A phenylalanine at the very end of the target chain was the most distinctive residue of this site, its ring tucked among framework and loop residues of a 122-residue nanobody. The target was an Activator of Hsp90 ATPase homologue 1/2-like C-terminal domain-containing protein from Paenibacillaceae, or possibly one domain of it. All structures and effects on binding described here came from computer prediction, and none from an experiment.

Target sequence: MKELKYDFYVGGTPEQVWESLISPEMVKQIYYGSVIRSSFQIGERFEYVGPGAEGPETLHVFGTLLELTPQKALRFTHKVGPSYLKGGENHESRISWLLEPVGGCTKLTLLHDEWHPDDPSYGPSDNAWPQIMSNIKTLVETGRTLDFGSF

Starting nanobody: EVQLVESGGGLVQPGGSLRLSCAASGITGRSLSAGWFRQAPGQEREFVALIWTPGGSTDYEDSAKGRFTISRDNAKNTVYLQMNSLKPEDTGVYFCAASFYITPKEEYYDYWGQGTQVTVSS

Co-folded model of the target and the binder:
Amino acid sequence: MKELKYDFYVGGTPEQVWESLISPEMVKQIYYGSVIRSSFQIGERFEYVGPGAEGPETLHVFGTLLELTPQKALRFTHKVGPSYLKGGENHESRISWLLEPVGGCTKLTLLHDEWHPDDPSYGPSDNAWPQIMSNIKTLVETGRTLDFGSF
Amino acid sequence: EVQLVESGGGLVQPGGSLRLSCAASGITGRSLSAGWFRQAPGQEREFVALIWTPGGSTDYEDSAKGRFTISRDNAKNTVYLQMNSLKPEDTGVYFCAASFYITPKEEYYDYWGQGTQVTVSS
């Protein structure tokens, strides 16, 4: 299965972009009310929880934290929460957020790899990542998020 | 919580047309596909059409192809089903639904409207 990889250039420092990945206030805005639930210790559980099919604290994503290097890398494994399975098997993949200063801005890379070939969340993820990254860029540069609507 | 409200159903003669509307409100953590399903009396609910909004991809059940068009009005957060050349076998309750996945399989749809009646009779 081909990896998903997106490179965006964000008008801000690595610190500002890092805050968009970690800060509860910014994560809530980018992820439509969802927050990270984690001890932030390597090897421990790492989750995104928020409004969804099972109510306001729906588990959207869970996995294991693999790397947390401030302003450089956030890496964790990815499984969809139970509401997404519909009786099927769950599959694991890996998400890496990588930051690199480039001139007067930050290169933000999303790498989503190690896909199982039958993971049904591949297509939805391929569609979602550009929207999420556009939201990050807009929030960092302007203080506002984008409205993609419900559909 | 995402809420879906259908409108536009009614009584029409064979060969006629109707446009169904589905207005969405509420927030979820991800973009959703929109779909239309229908249920005739005494029958299982069946897929009619879907649209995936980023990119605008659509799919239709066989008897709807060439007669029905699903579309989206981004400004109104509303999905439409334009139904032309209606036949008595199109009679049923039409449901708007939304899913994280791009699929005709009803079990993958987490959000459902209340339904709107379409009756095609001479």

Residues are numbered sequentially along each chain, without an antibody numbering scheme. At the start, that terminal residue, Phe151, was surrounded by the binder's Leu4, Ala24, Ala34, Thr53, Arg72 and Val79. Of the binder's three variable loops, CDR1 also reached target Tyr32, Gln131 and Ser150, and CDR2 met target Asn127. CDR3 spread over target Ala53, Tyr84, Lys86, Pro120, Ser121 and Pro124. Every swap below was made in the binder, on the best design so far, and was judged against that design.

Trial 1 made the swap Ala34Val in CDR1, and predicted binding was weaker. The alanine's methyl group had rested against target Phe151, and with valine the nanobody could not be placed with confidence. The larger, branched side chain may have fitted poorly among the neighbors it had in this design.

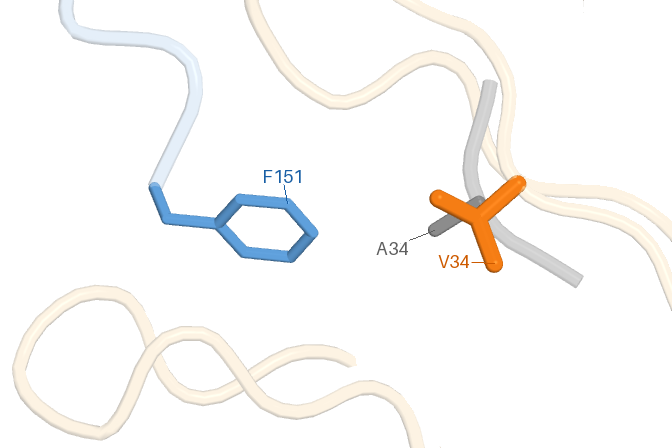
Ala34Val beside target Phe151, with the old side chain in gray, the new one in orange and the target's residues in blue. Throughout, dashed lines are the polar contacts of just the one model drawn; some don't hold up in repeat predictions, and the text doesn't count them.

Trial 2, Tyr101Phe in CDR3, was computed to be unfavorable. The tyrosine had lain against target Tyr84 and Pro120 and hydrogen-bonded to the backbone of Tyr84. The variant gave no reliable binding arrangement. Since phenylalanine lacks only the hydroxyl, that group probably helped hold the loop in place.

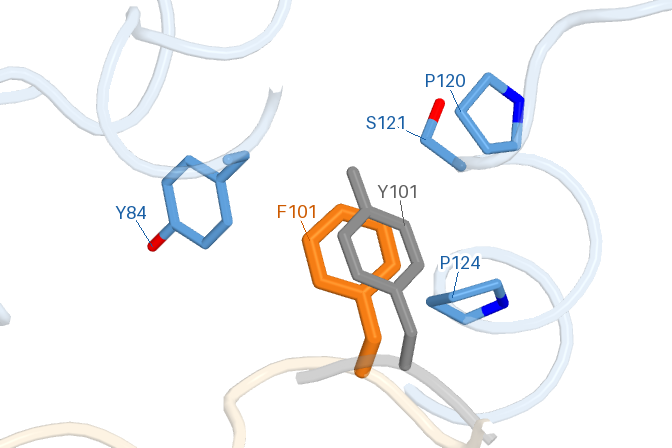
Tyr101Phe with target Tyr84, Pro120, Ser121 and Pro124.

Trial 3 combined Trp52Glu in CDR2 with Phe100Lys and Tyr101Leu in CDR3, and predicted binding was reduced. Three aromatic side chains went at once: Trp52 from target Asn127, Phe100 from target Tyr84, Ser121 and Pro124, and Tyr101 from target Tyr84 and Pro120. The resulting complex was too uncertain to interpret, and no single swap could be blamed.

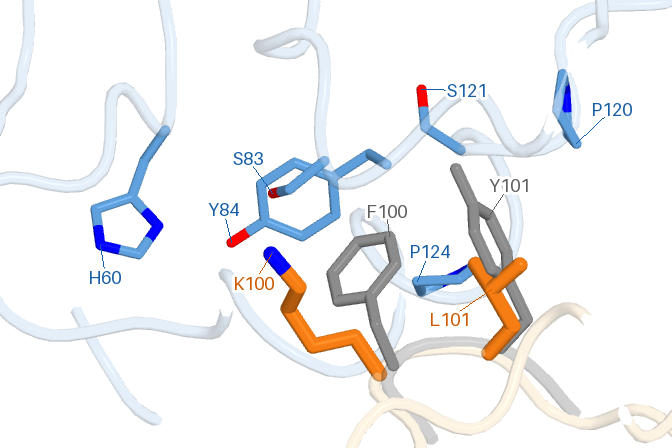
Tyr101Leu and Phe100Lys, laid onto the earlier design's pose, near target Tyr84, Pro120 and Pro124.

In trial 4, Gly29Leu and Ser31Tyr in CDR1 and Pro54His in CDR2 were together predicted to weaken binding. Gly29 had only grazed target Tyr31, Tyr32 and Pro51. Ser31 had hydrogen-bonded to target Gln131, which Pro54 just brushed. All three replacements were bulkier, so crowding was plausible, but there was no dependable structure in which to check it.

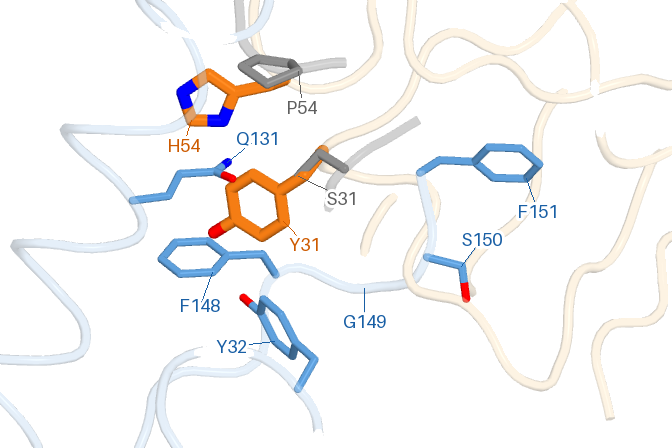
Ser31Tyr and Pro54His, laid onto the earlier design's pose, with target Tyr32, Gln131 and Phe148 through Phe151.

Trial 5 introduced Ile27Met in CDR1, and predicted binding was essentially unchanged. Methionine leaned on target Tyr32 as isoleucine had, suggesting that this ring accepted either a branched or a straight hydrophobic partner. The starting nanobody remained the best design so far.

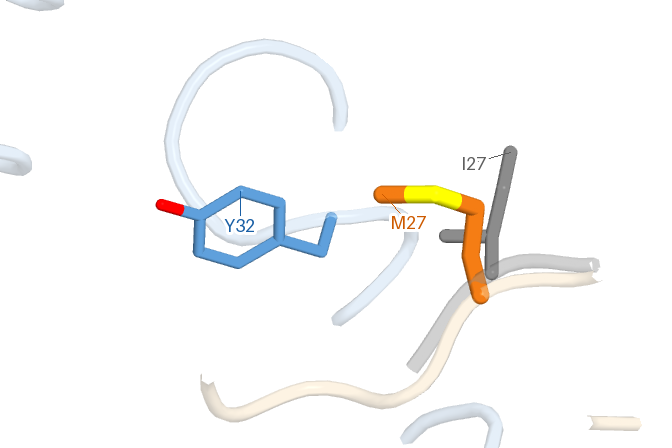
Ile27Met next to target Tyr32.

Trial 6 tested Trp52Glu alone, and predicted binding was stronger. Tryptophan had pressed against target Asn127, whereas glutamate formed a hydrogen bond with it. A carboxylate is a good acceptor for an asparagine amide, so the polar partner may have suited this helix better.

The contacts of CDR1 changed too. Binder Arg30 came against target Tyr32 as Ile27 left it, Leu32 replaced Gly26 in bonding through its backbone to target Ser150, and Ser31 lost its bond to target Gln131. In the framework, Cys22 gained contact with target Phe151. The benefit could therefore have had several sources. Trp52Glu was carried forward.

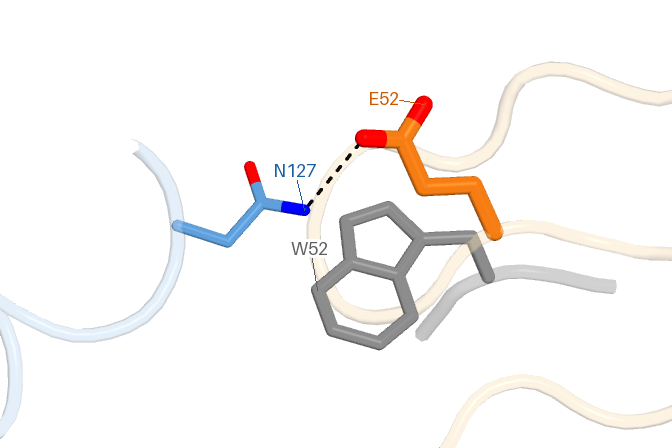
Trp52Glu next to target Asn127.

With Ser31Arg in trial 7, predicted binding was far weaker. In the best design so far, this CDR1 serine hydrogen-bonded to the backbone of target Phe148 and Gly149. The arginine variant had no well-defined position on the target. A long, charged side chain probably could not reproduce such a close approach to the target's tail.

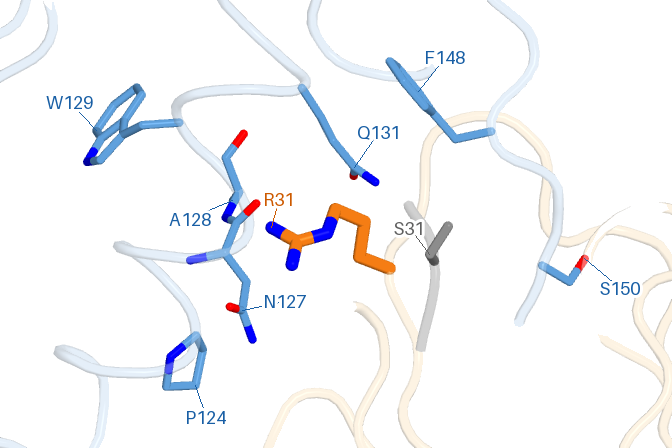
Ser31Arg, laid onto the earlier design's pose, among target Asn127, Gln131, Phe148 and Ser150.

Trial 8 joined Thr28Ser in CDR1 to Tyr101Leu and Asp110Lys in CDR3, a set computed to be strongly unfavorable. Thr28 had scarcely reached target Gly149. Tyr101, however, had bonded to the backbone of target Tyr84 and covered Tyr84, Pro120 and Pro124, while Asp110 had touched target Ala53 and formed a salt bridge with Lys86. No trustworthy complex emerged. Removing the tyrosine and putting one positive charge near another were both plausible causes, which this trial could not separate.

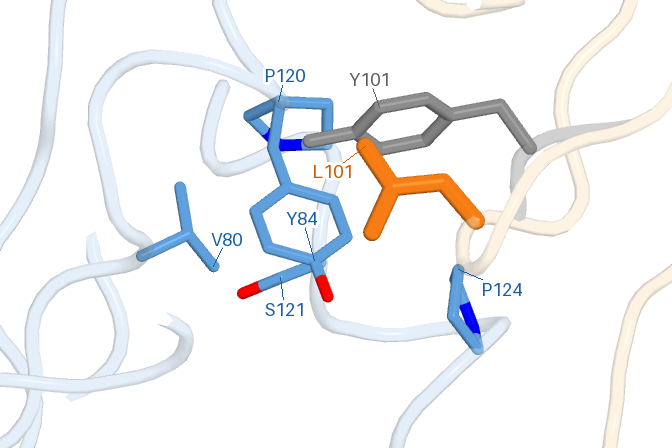
Tyr101Leu with target Val80, Tyr84, Pro120 and Pro124.

Trial 9, Tyr101Lys, sharply reduced predicted binding. Lysine can donate hydrogen bonds, but it has no flat ring to lay against target Tyr84, Pro120 and Pro124, and the nanobody's placement became uncertain. A flexible, charged chain seemed a poor match for this largely nonpolar patch.

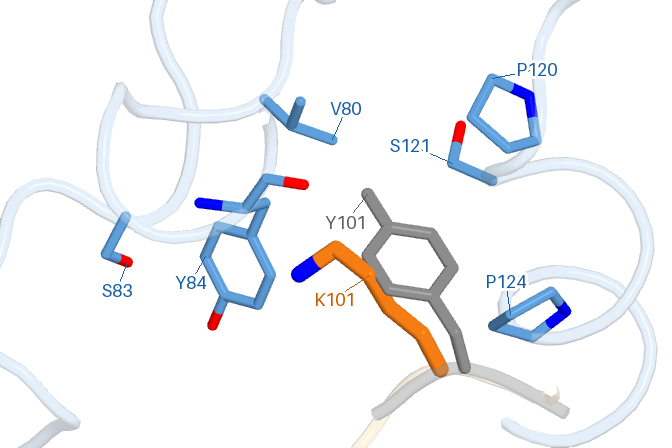
Tyr101Lys, laid onto the earlier design's pose, near target Tyr84, Pro120 and Pro124.

Trial 10 changed the adjacent CDR3 residue, Phe100Arg, and was predicted to weaken binding greatly. The phenylalanine had sat against target Tyr84, an aromatic pairing that can shield both rings from water. Arginine yielded no convincing arrangement, perhaps because its charged tip was costly to bury there.

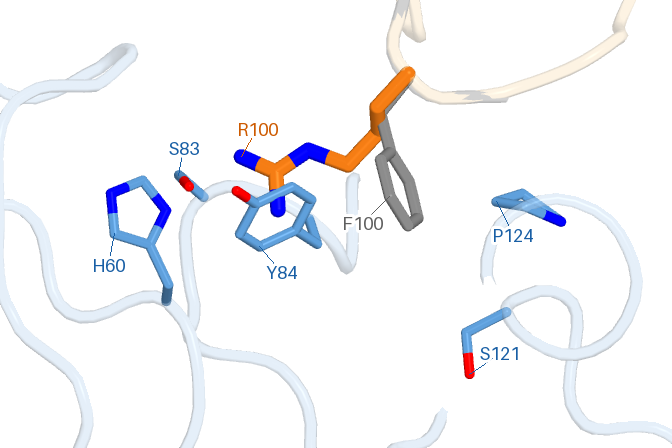
Phe100Arg, laid onto the earlier design's pose, near target His60, Tyr84 and Pro124.

In trial 11, Ser31Pro left predicted binding much weaker. The serine's bonds to the backbone of target Phe148 and Gly149 were again at stake, and the variant could not be positioned reliably. Proline has neither a hydroxyl nor a backbone NH, and it restricts loop shape. Together with the arginine result, this suggested a need for a small hydrogen-bonding residue here.

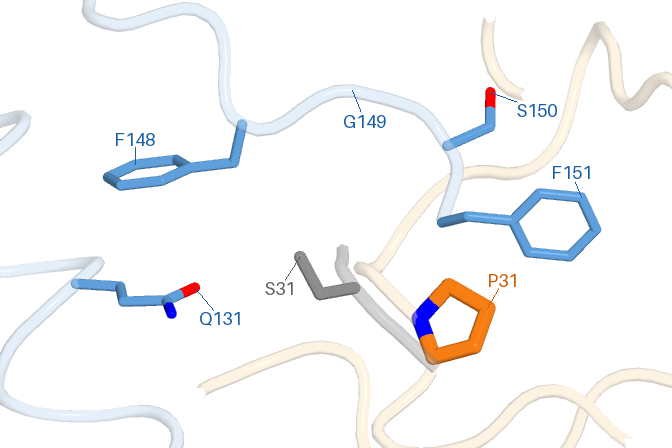
Ser31Pro with target Gln131 and Phe148 through Phe151.

Trial 12 made the swap Thr53Ile in CDR2, and predicted binding was improved. Both residues contacted target Phe151, but isoleucine offered the ring a larger, wholly nonpolar surface. The nanobody also shifted on the target. Binder Leu32 gave up its backbone bond to target Ser150 and settled against Pro124 and Asn127, while binder Cys22 and Arg72 no longer lay against Phe151. Either the local chemistry or the shift could have accounted for the gain. The best design so far now carried Trp52Glu and Thr53Ile.

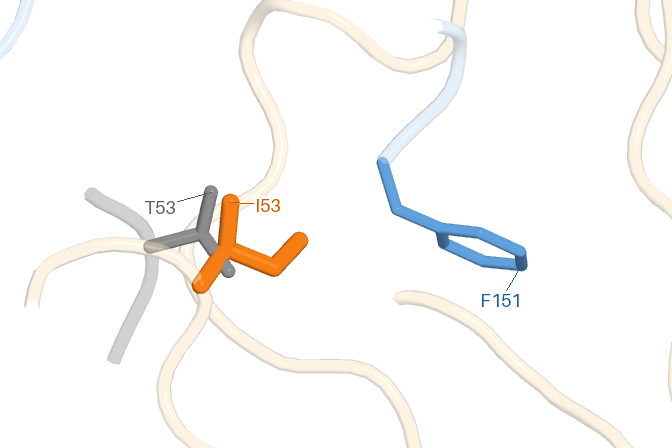
Thr53Ile beside target Phe151.

Trial 13 combined Leu32Asp and Ala34Val in CDR1 with the reversal Ile53Thr, and was computed to be favorable. Asp32 kept leucine's contacts with target Pro124 and Asn127 and added a hydrogen bond to Asn127. Val34 rested on target Phe151, which the restored Thr53 hardly reached. Binder Arg30 also gained contact with target Ala128, and binder Asn77 with target Gly149.

Ala34Val had been unfavorable alone in trial 1, so either its effect depended on its surroundings or the other swaps outweighed it. None of the three could be credited individually. All were kept, leaving Leu32Asp, Ala34Val and Trp52Glu in the best design so far.

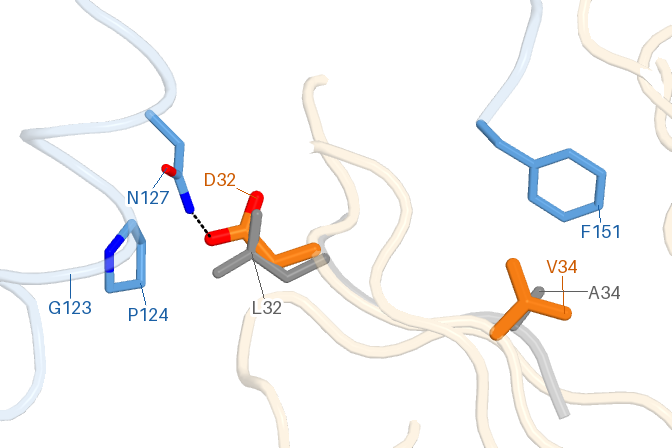
Leu32Asp and Ala34Val with target Gly123, Pro124, Asn127 and Phe151.

After Phe100Glu in trial 14, predicted binding was greatly reduced. Glutamate still touched target Tyr84 and Pro124, but a carboxylate was presumably a poor substitute for a ring against those surfaces. Binder Tyr101 stopped packing against Tyr84, and Gly26 and Thr28 lost hydrogen bonds to target Ser150. New contacts from Thr53 to target Phe151 and from Tyr111 to target Ala53 evidently did not compensate.

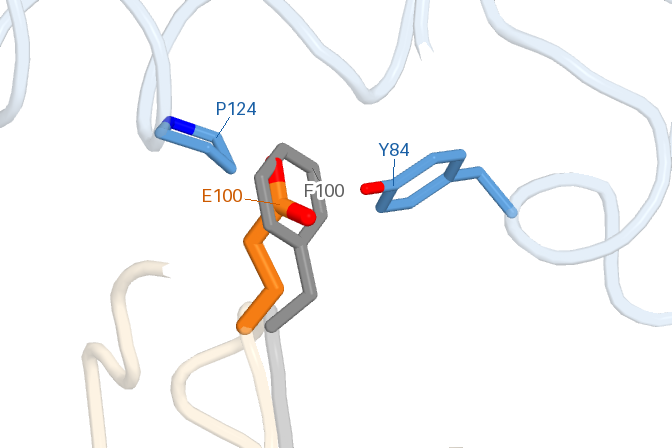
Phe100Glu with target Tyr84 and Pro124.

Tyr101His, in trial 15, was computed to be highly unfavorable. Histidine is aromatic and can form hydrogen bonds, yet no clear binding arrangement resulted. Being shorter than tyrosine, it may have been unable to reach the backbone of target Tyr84 while also covering Pro120 and Pro124.

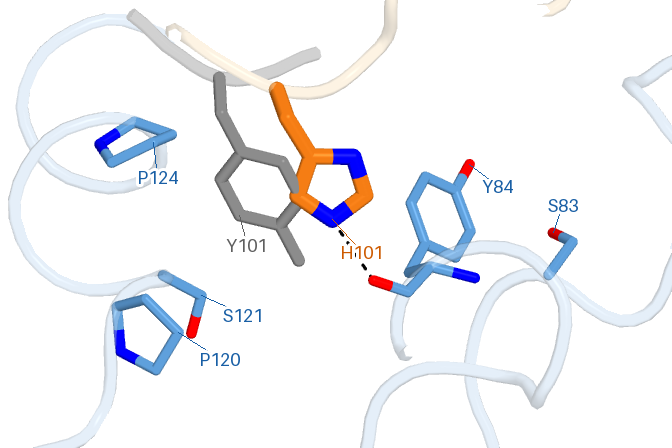
Tyr101His near target Ser83, Tyr84, Pro120 and Pro124.

Trial 16 introduced Arg30Leu in CDR1, and predicted binding was far weaker. Arginine had stretched along target Tyr32, Asn127 and Ala128 and hydrogen-bonded to Gln131. Leucine retained only the Tyr32 contact, and binder Asn77 also lost its hold on target Gly149. Arginine's length and polar tip apparently let it span a target loop and a helix, which leucine could not do.

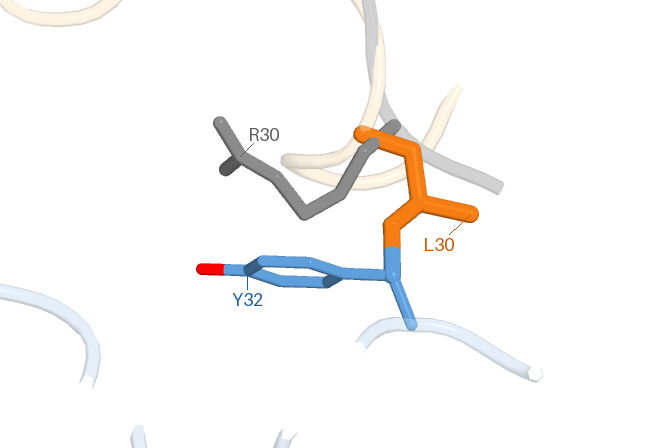
Arg30Leu beside target Tyr32, with the old binder laid onto the new pose.

In trial 17, Gly29Asp in CDR1, with Phe100Trp and Asp110Tyr in CDR3, was predicted to weaken binding severely. Gly29 had made only glancing contact with target Tyr32, Phe100 had fitted against target Tyr84 and Pro124, and Asp110 had met target Ala53 and paired with Lys86. The variant's placement was unresolved. A lost salt bridge, an oversized ring or a less flexible CDR1 could each have contributed.

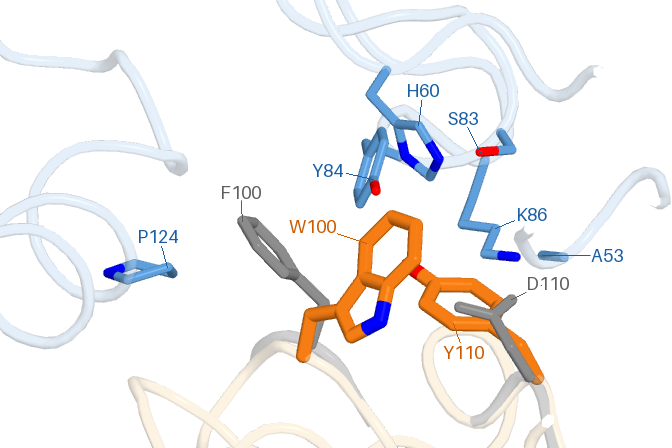
Asp110Tyr and Phe100Trp, laid onto the earlier design's pose, with target Ala53, Tyr84, Lys86 and Pro124.

Trial 18, Tyr101Val, gave much weaker predicted binding. No dependable complex was found. Valine's short side chain has no group to bond with the backbone of target Tyr84, and it probably covered little of Pro120 and Pro124, so hydrophobicity alone appeared insufficient.

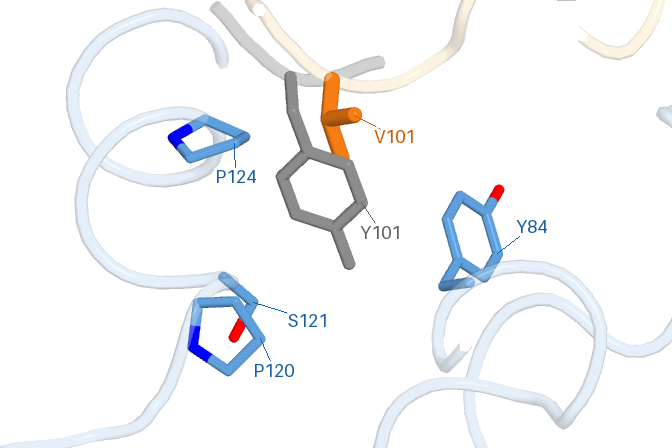
Tyr101Val with target Tyr84, Pro120, Ser121 and Pro124.

The best design overall was that of trial 13, which differed from the start by Leu32Asp, Ala34Val and Trp52Glu. Its predicted binding was far stronger than the starting nanobody's, although its interface was modelled with only moderate confidence.

Final sequence: EVQLVESGGGLVQPGGSLRLSCAASGITGRSDSVGWFRQAPGQEREFVALIETPGGSTDYEDSAKGRFTISRDNAKNTVYLQMNSLKPEDTGVYFCAASFYITPKEEYYDYWGQGTQVTVSS

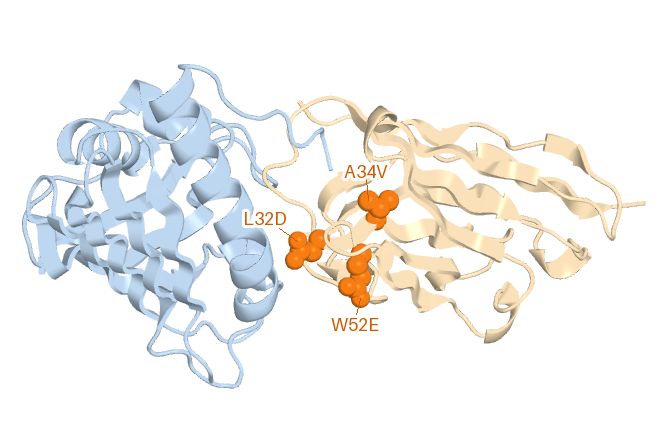
The whole final complex, with the target in pale blue, the binder in pale orange and the side chains that differ from the start as orange spheres.

The predictions favored a binder that met target Tyr84, Pro120 and Pro124 with the aromatic pair Phe100 and Tyr101. Position 101 appeared to need both ring and hydroxyl, since phenylalanine, histidine, lysine and valine each reduced predicted binding, and position 100 fared badly with a charge of either sign. Asp110 supplied an acid opposite target Lys86, though it was only ever changed alongside other residues.

Along the target helix bearing Asn127 and Gln131, the predictions favored polar partners: the long Arg30, glutamate over tryptophan at 52, and Asp32 as part of a combined change. In the final model, the bond to Asn127 came from Asp32 and no longer from Glu52. Position 31 did best as serine, with arginine and proline both to be avoided.

Around target Phe151, the favored design provided a hydrophobic pocket of Leu4, Ala24, Val34 and Val79, while Gly26, Thr28 and Asn77 hydrogen-bonded to the adjacent target Ser150. The preferred residues at binder positions 34 and 53 differed from one leading design to the next, so these were best judged together with their neighbors.